Substitutions in a minibinder against a CENP-V/GFA domain-containing protein

The target is a bacterial CENP-V/GFA domain-containing protein, or possibly one domain of it: MSVTGRCFCGAVRFEFGQPPLAARACWCRDCQYLSSGNASVNAIFRTEGFRLSGTVAEYVSQADSGATMRRRFCPTCGTPLFAHSVDRPDVMVVRVGALDDPALGRPGGYIWTGSAPDWGHVDPTLENCPGQPGAVRRG

The starting binder is: QSEKERILDEAGLSLSYVRMVAKQRLRAEGAPPEEIDARAERLVDEVVEDPEAEWYREKNAELSPFNQN

A model of the two together, with the target as the first chain:
């Protein structure tokens, strides 16, 4: 199954040869900065088979989890596109708004809901967590 | 419910999050939607019995690229 997407202006295009492993809505503060006052819906893909055309810009930062992240976006239109963890090159994140078929980004759950404002939507029929407990710990 | 939650909390895990990972694994494997709830609970029970369960550690690491040791 081929999955495709692009930035808003079309200067960056991408594809994966496999469907996403999962999608989640994340309410961490970093994701709020990226999503104009909402959770960011992030799809997780295996990096193998990822193909990219066009030029991306990059901002390196530390996620709320402590991971060093390379956050990529279109320098022409500003569309947030990808995030890569330095420590897990085998997987990557795609911001679901960049997918050509947004149905593929349906979140299966919510994380970091403890950082959501009181008006921030969390679907009560899905699993949600105040943070991201039980993740692999640094140590 | 509180017993499973207590056991997982003592191990540093969240029942809701383990269930989320279990369901995400099953969806990625193509499990029929009507089977997901029951099969996810069996996967959760494995982690309750063994908080070091390999399936959870491996799947969670794959789905959580931002949480590295």
């Amino acid at each position: 199954m081929s999955v495709t997407g692009r930035c808003f202006c079309g200067a960056v295009r991408f594809e994966f040869g496999q469907p996403p492993l999962a999608a989640r809505a994340c309410w961490c503060r970093d994701c709020q900065y990226l999503s104009s006052g909402n959770a960011s819906v992030n799809a997780i893909f295996r990096t193998e088979g990822f193909r990219l055309s066009g030029t991306v810009a990059e901002y390196v930062s530390q996620a709320d989890s402590g991971a060093t992240m390379r956050r990529r976006f279109c320098p022409t239109c500003g569309t947030p596109l990808f995030a890569h963890s330095v420590d897990r090159p085998d997987v990557m994140v795609v911001r679901v708004g960049a997918l050509d078929d947004p149905a593929l980004g349906r979140p299966g759950g919510y994380i970091w809901t403890g950082s959501a404002p009181d008006w921030g939507h969390v679907d009560p029929t899905l699993e949600n967590c105040p943070g991201q407990p039980g993740a692999v710990r640094r140590g | 419910q509180s017993e499973k939650e207590r056991i997982l909390d003592e191990a540093g895990l969240s029942l809701s999050y383990v269930r989320m990972v279990a369901k995400q694994r099953l969806r990625a494997e193509g499990a029929p939607p009507e089977e997901i709830d029951a099969r996810a609970e069996r996967l959760v029970d494995e982690v309750v019995e063994d908080p070091e369960a390999e399936w959870y550690r491996e799947k969670n690491a794959e789905l959580s690229p931002f949480n590295q040791n």

Every structure and binding effect described here is a computed prediction, not a measurement.

Problem: The starting binder is the first working design. Its Y17 hydrogen-bonds to target R24 and Q132 and also lies against I111, C129 and P133. What does Y17R do?

Solution: Predicted affinity decreases sharply, and the variant cannot be placed reliably on the target. Arginine probably loses the ring's packing while bringing positive charge near target R24. Tyrosine stays.

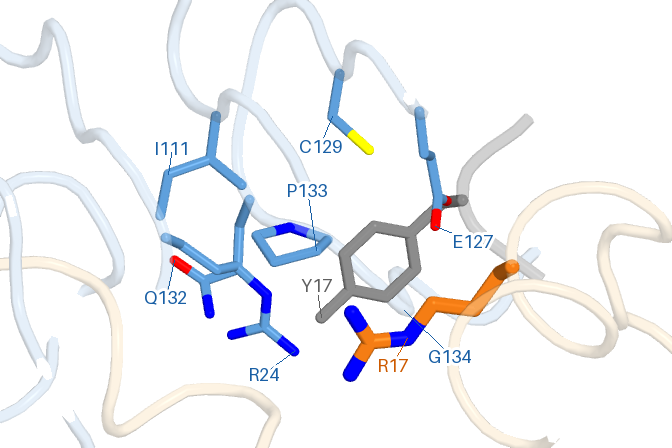
Y17R is shown with the old side chain gray, the new one orange and target residues, including R24, I111 and Q132, blue. The close-ups each come from a single predicted structure, whose polar contacts are dashed; the text counts only contacts that most of the models share.

Problem: Binder L63 touches target A22 and I44, and its backbone hydrogen-bonds to R24, while binder N69 has no steady partner. How does a design with L63W and N69D fare?

Solution: It is less likely to bind, by the model, and is set aside. Tryptophan may be too bulky here, but the pose is uncertain and either substitution could be responsible.

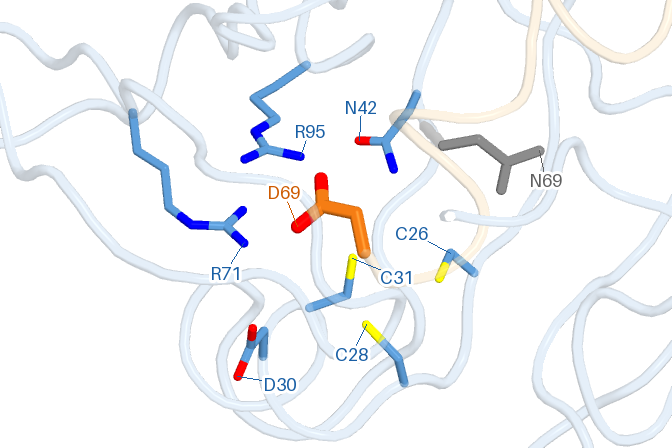
N69D is overlaid on the earlier pose, near target C28, D30 and R71.

Problem: Binder D9, in helix 1, makes no lasting contact with the target. What follows from D9E?

Solution: Predicted binding is essentially unchanged. Glutamate keeps the charge and likewise finds no stable partner, which probably explains the result. The working design retains D9.

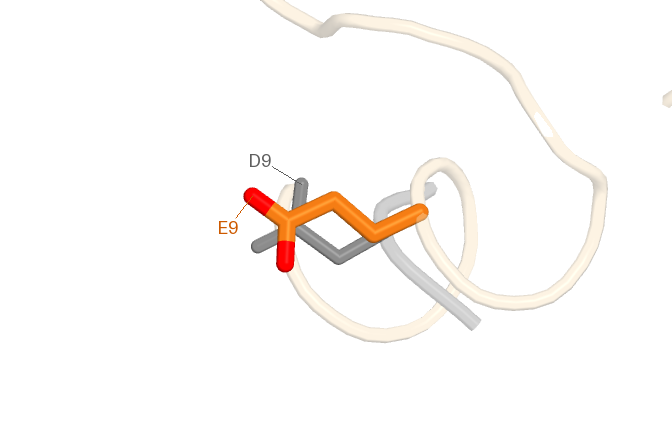
D9E is shown with no target residue close enough to draw.

Problem: In binder helix 2, Y17 hydrogen-bonds to target R24 and Q132, while binder R27 only grazes target G108. What happens with Y17R and R27A together?

Solution: Predicted binding is greatly reduced, with no dependable pose, and neither is kept. Y17R alone has a similar outcome, so this says little about R27A.

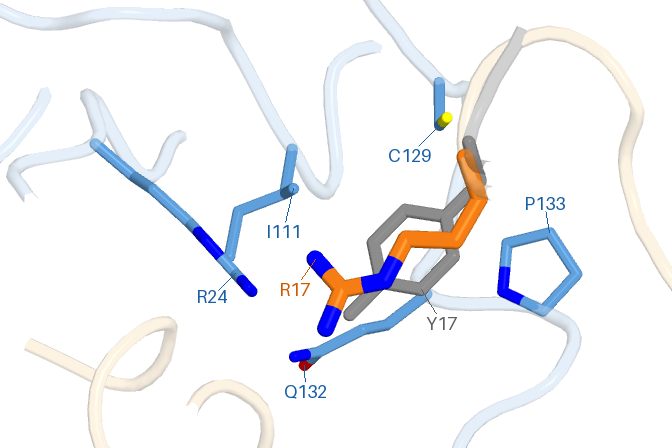
Y17R is overlaid on the earlier pose, among target R24, I111 and Q132.

Problem: Binder N60, in helix 4, hydrogen-bonds to the backbone of target G134. What is the effect of N60G?

Solution: The substitution is predicted to be harmful, so N60 remains. The new contacts are uncertain, but glycine has no side chain to make that bond, and its flexibility may loosen the helix.

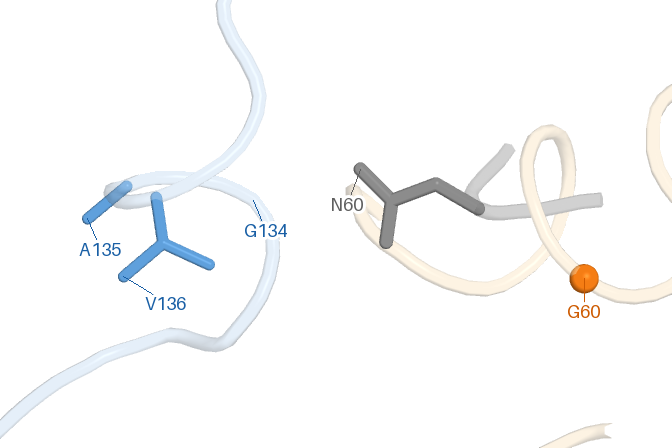
N60G appears beside target G134, A135 and V136.

Problem: In the binder's terminal loop, F66 rests against target M69, A83 and V93, while binder N69 has no regular contact. How do F66Y and N69F fare?

Solution: Predicted affinity decreases, no clear pose emerges, and both are dropped. Tyrosine's hydroxyl may suit that nonpolar patch poorly, although N69F could also carry the cost.

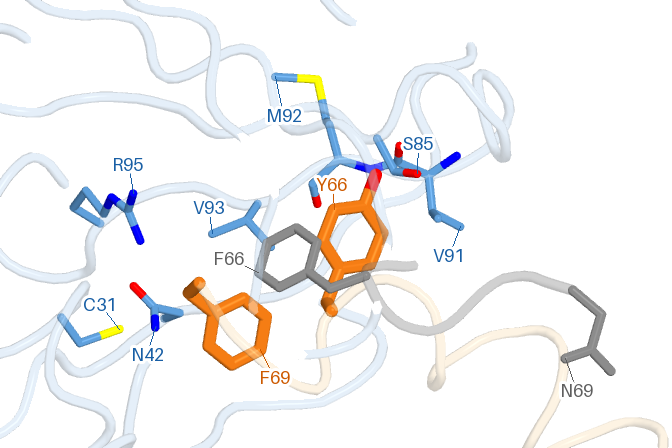
F66Y and N69F are shown with target C31, N42, V91 and V93.

Problem: Binder Y17 contacts the patch around target R24 and Q132, and binder R19 leans on target E127. What do Y17Q and R19Y do?

Solution: This design is far less likely to bind, by the model, and is discarded. Its placement is unresolved. Glutamine can hydrogen-bond but offers no aromatic face, a plausible cause, though R19Y may contribute.

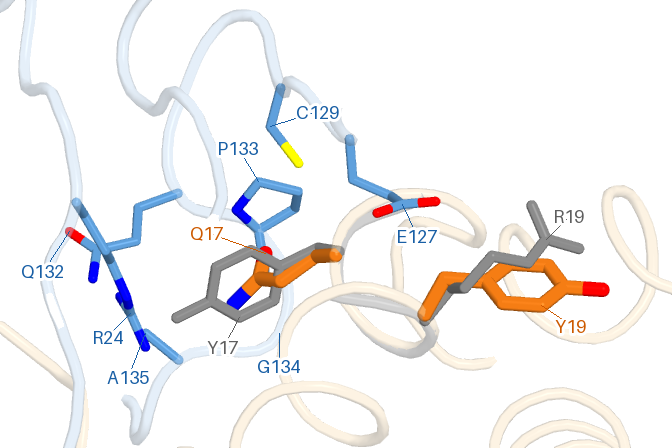
Y17Q and R19Y are overlaid on the earlier pose, near target R24, E127 and Q132.

Problem: Binder N67, in the terminal loop, just brushes target Q132. What comes of N67L?

Solution: Predicted binding is much reduced, without a reliable pose, and N67 stays. So slight a contact does not explain the loss. Asparagine may support a loop shape or polar interaction that leucine cannot.

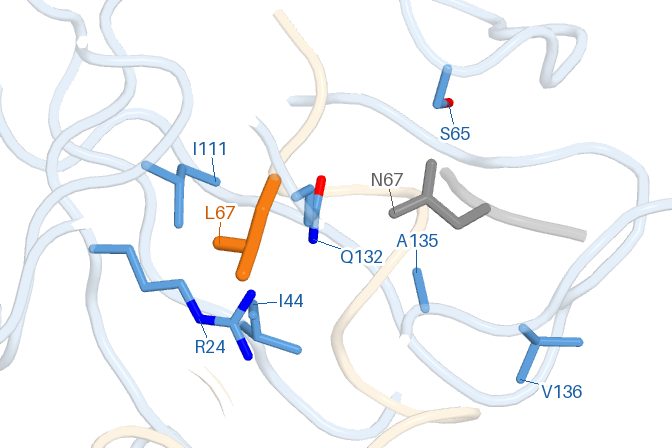
N67L is overlaid on the earlier pose, near target R24, I111 and Q132.

Problem: Binder M20, in helix 2, lies across target G109, I111, E127 and N128. How does M20V compare?

Solution: It is predicted to be very harmful and is not adopted. No trustworthy complex emerges, but short, branched valine probably cannot span this surface, and it is less suited to a helix.

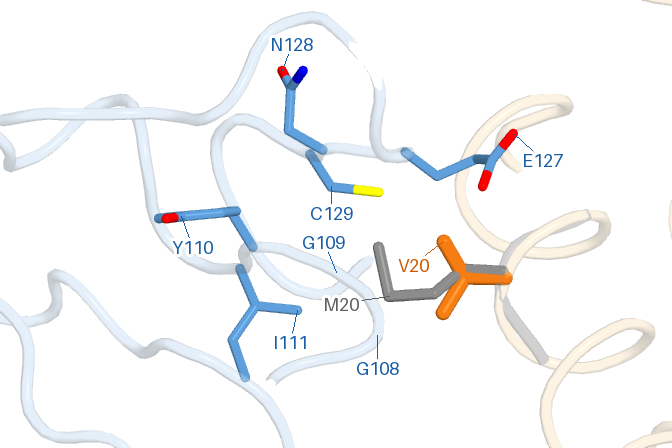
M20V is overlaid on the earlier pose, beside target G109, I111, E127 and N128.

Problem: Binder E62, in helix 4, touches target L21 and forms a salt bridge with R46. Binder F66 meets target M69, A83 and V93. What about E62V with F66W?

Solution: Predicted affinity decreases, and neither is carried forward. Valine cannot form the salt bridge and tryptophan may crowd the nonpolar patch, but the pose is uncertain and their effects cannot be separated.

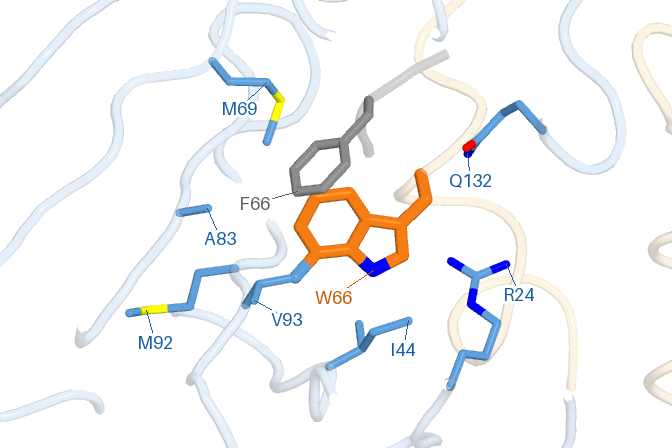
F66W is shown among target I44, M69, A83 and V93.

Problem: Binder Q24, in helix 2, touches target A22 and hydrogen-bonds to target R24. Binder P65, in the terminal loop, touches target V91, and its backbone hydrogen-bonds to S85. What do Q24I and P65V do?

Solution: Predicted binding is improved, and both enter the working design. Binder I24 fits against target A22, R24 and G108, while binder V65 meets target R88. Elsewhere, binder S14 gains contact with target G134, and binder L63 leaves target A22 and I44. Nonpolar packing at position 24 may outweigh the lost hydrogen bond, but neither substitution is tested alone.

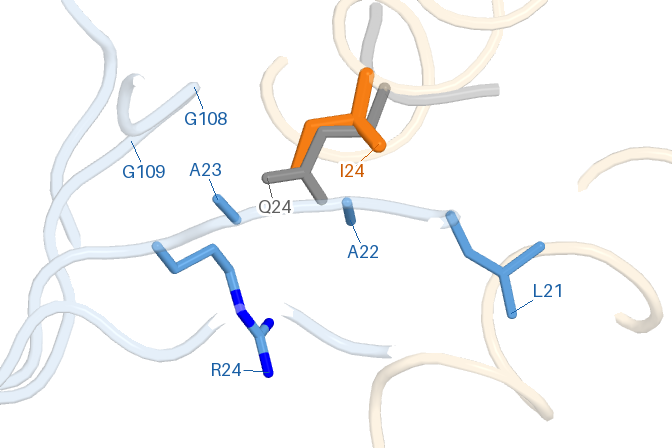
Q24I appears beside target A22, R24 and G108.

Problem: Binder N69 now lightly brushes target C28, D30 and R71. What is the effect of N69Q?

Solution: Predicted affinity increases, and Q69 is kept. It lies against target C28 and W112 and hydrogen-bonds to D64 through both backbone and side chain. The extra methylene probably supplies the reach, outweighing a lost backbone hydrogen bond from binder F66 to target R24.

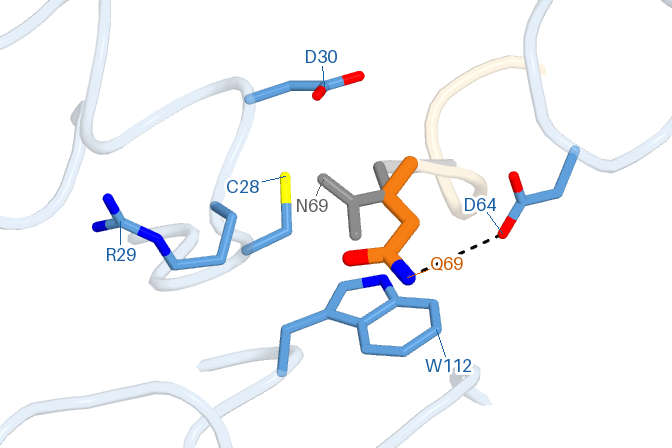
N69Q is shown with target C28, D64 and W112.

Problem: Binder Q68 touches target A63 and S65, while binder Q69 engages target C28, D64 and W112. How do Q68S and Q69L fare?

Solution: The pair is predicted to be strongly harmful, so both glutamines stay. Binder S68 hydrogen-bonds to target Q132, and binder L69 shifts to target C31, N42 and M69, with a backbone hydrogen bond to R71. These contacts apparently cannot replace those of the longer polar side chains.

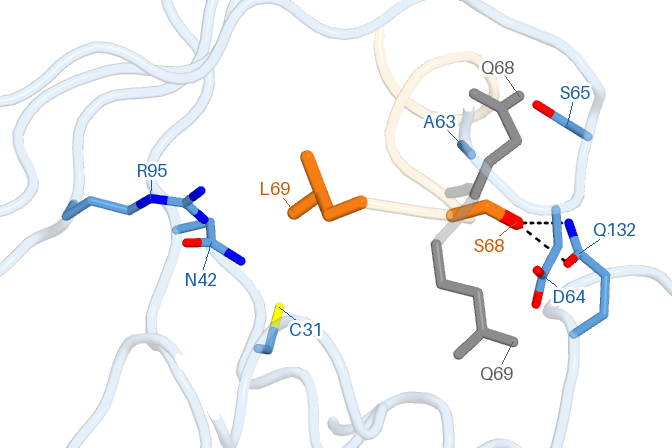
Q68S and Q69L are shown near target C31, N42, D64 and Q132, with the old binder overlaid on the new pose.

Problem: Binder Y17 now rests on target C129, P133 and G134. Binder N67 hydrogen-bonds to target R24 and, through its backbone, to W112, and touches P133. What follows from Y17H and N67M?

Solution: Predicted affinity decreases steeply, leaving no convincing pose, and both are dropped. Histidine offers a smaller ring and methionine lacks the hydrogen-bonding amide, so either may be responsible.

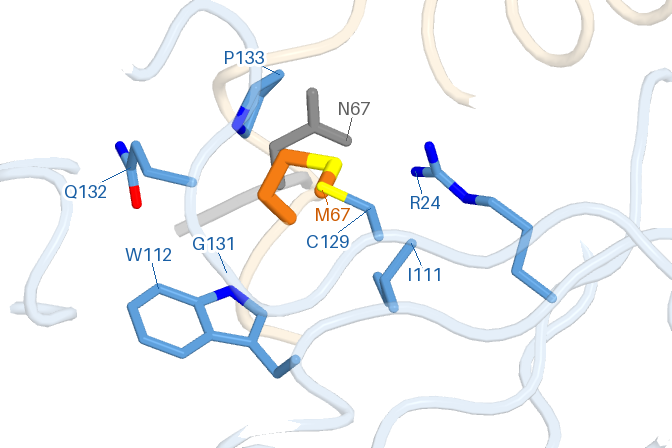
N67M appears among target R24, W112 and P133.

Problem: Binder Q68 sits against target A63 and S65. What does Q68L do alone?

Solution: The design is much less likely to bind, by the model, so Q68 remains. Its pose is unclear, and the old packing does not explain so large a loss. This loop position may need a polar amide.

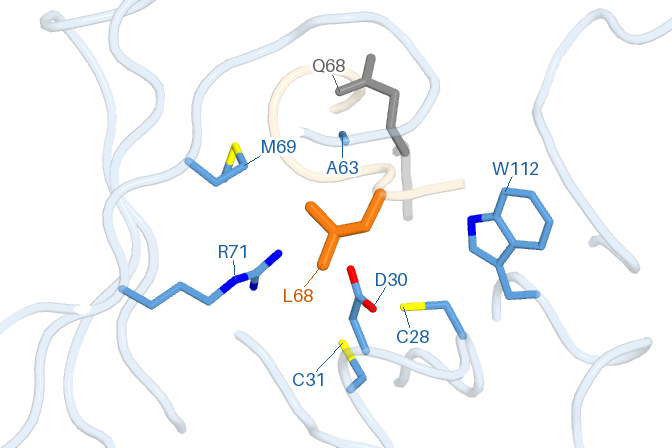
Q68L is shown with target C28, A63, M69 and W112.

Problem: Binder R19, in helix 2, lies against target E127. How does R19Y fare by itself?

Solution: Predicted binding is reduced, and arginine is retained. Tyrosine still touches target E127, which suggests that positive charge near this acidic residue matters beyond simple contact.

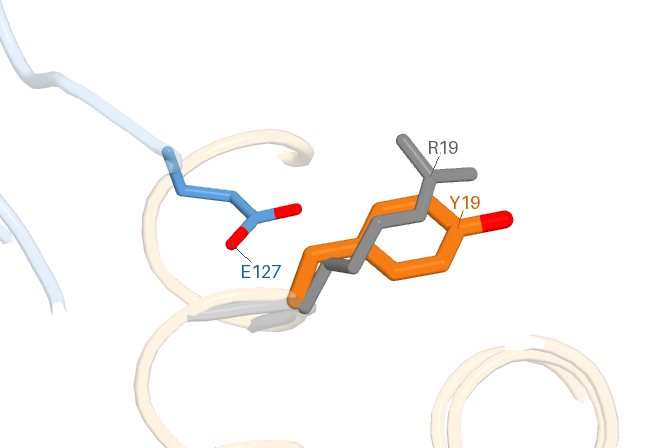
R19Y appears beside target E127.

Problem: Binder S14, in the loop before helix 2, touches target G134. What happens with S14L?

Solution: A large decrease in predicted affinity leaves serine in place. The variant has no well-defined pose, but leucine may be too big for this close approach to the target's backbone.

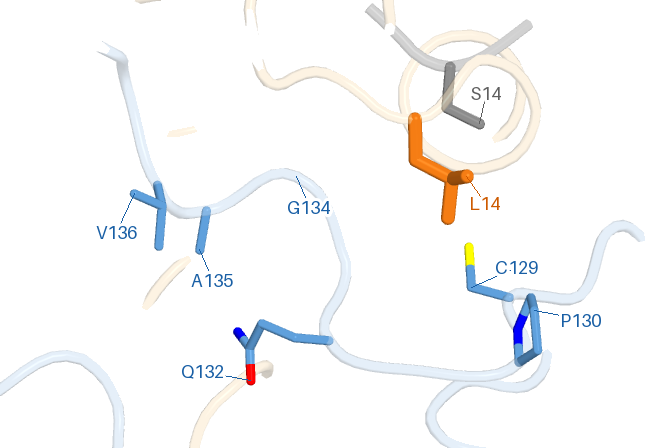
S14L is shown near target Q132, G134 and A135.

Problem: Binder E62 still touches target L21 and pairs with R46. What comes of E62D?

Solution: It is predicted to be helpful and joins the working design. Aspartate keeps both interactions and adds contact with target V91 and a salt bridge to R88, though it approaches the like-charged D90. Binder D9 also gains contact with target V136, and binder V65 with target V91. The shorter acid may let this region sit more snugly.

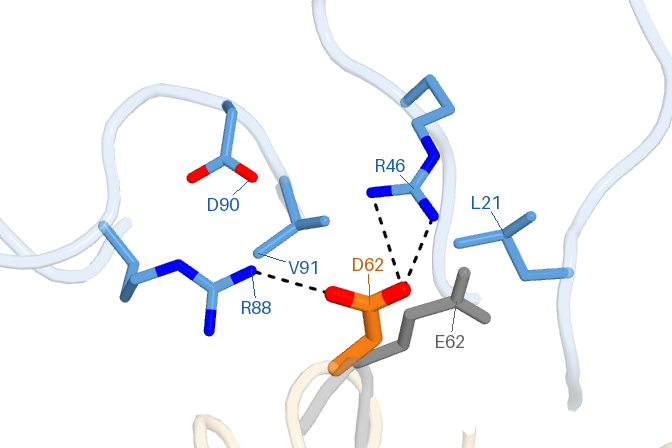
E62D appears among target L21, R46, R88, D90 and V91.

Problem: Binder D9 now touches target V136, and binder V65 touches target R88 and V91. What do D9E and V65P do?

Solution: The design is more likely to bind, by the model, and both are kept. Binder E9 still meets target V136, and the restored binder P65 meets target R88. Binder D62 loses its links to target R88 and V91 but also its proximity to D90. Proline may stiffen the loop, and less repulsion may help, but neither substitution can be credited alone.

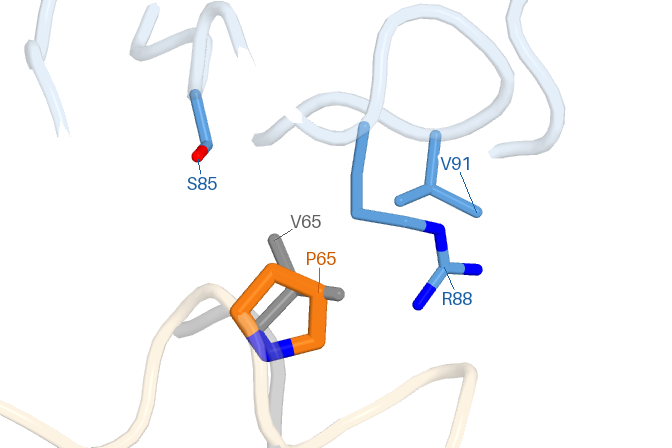
V65P is shown beside target S85, R88 and V91.

The best design overall carries D9E, Q24I, E62D and N69Q. Its predicted binding is greatly improved over the start, and its interface is modelled with confidence.

Its sequence is: QSEKERILEEAGLSLSYVRMVAKIRLRAEGAPPEEIDARAERLVDEVVEDPEAEWYREKNADLSPFNQQ

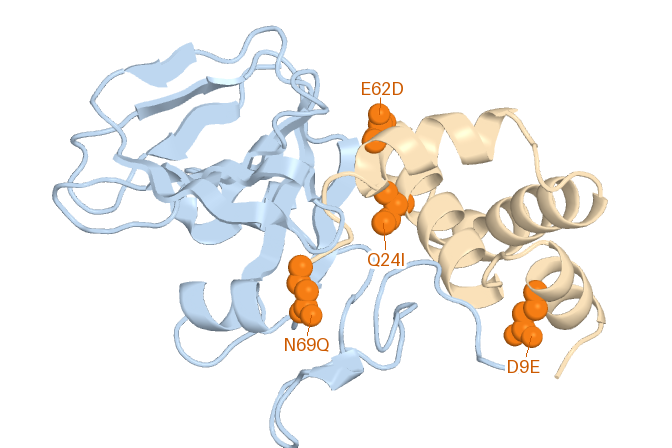
The final complex has the target in pale blue, the binder in pale orange and the side chains that differ from the start as orange spheres.

The predictions favor an interface carried by binder helix 2, the end of helix 4 and the terminal loop. In and around helix 2, they favor a small residue at 14 beside target G134, tyrosine at 17 against target C129 and P133, positive charge at 19 near target E127, and methionine's long reach at 20 across target G109 and I111. Isoleucine appears to suit position 24, though its evidence comes from a paired change.

Farther along the binder, they favor asparagine over glycine at 60 and a short acid at 62 facing target R46. With less certainty, they favor proline at 65 and phenylalanine at 66, the latter on the nonpolar patch around target M69 and V93. The tail does best with amides: N67 bonding to target R24, Q68 beside target A63, and Q69 reaching target C28, D64 and W112. The predictions argue against swapping these amides for hydrophobic side chains, replacing binder Y17, shortening M20, removing the charge of R19 or adding bulk at S14.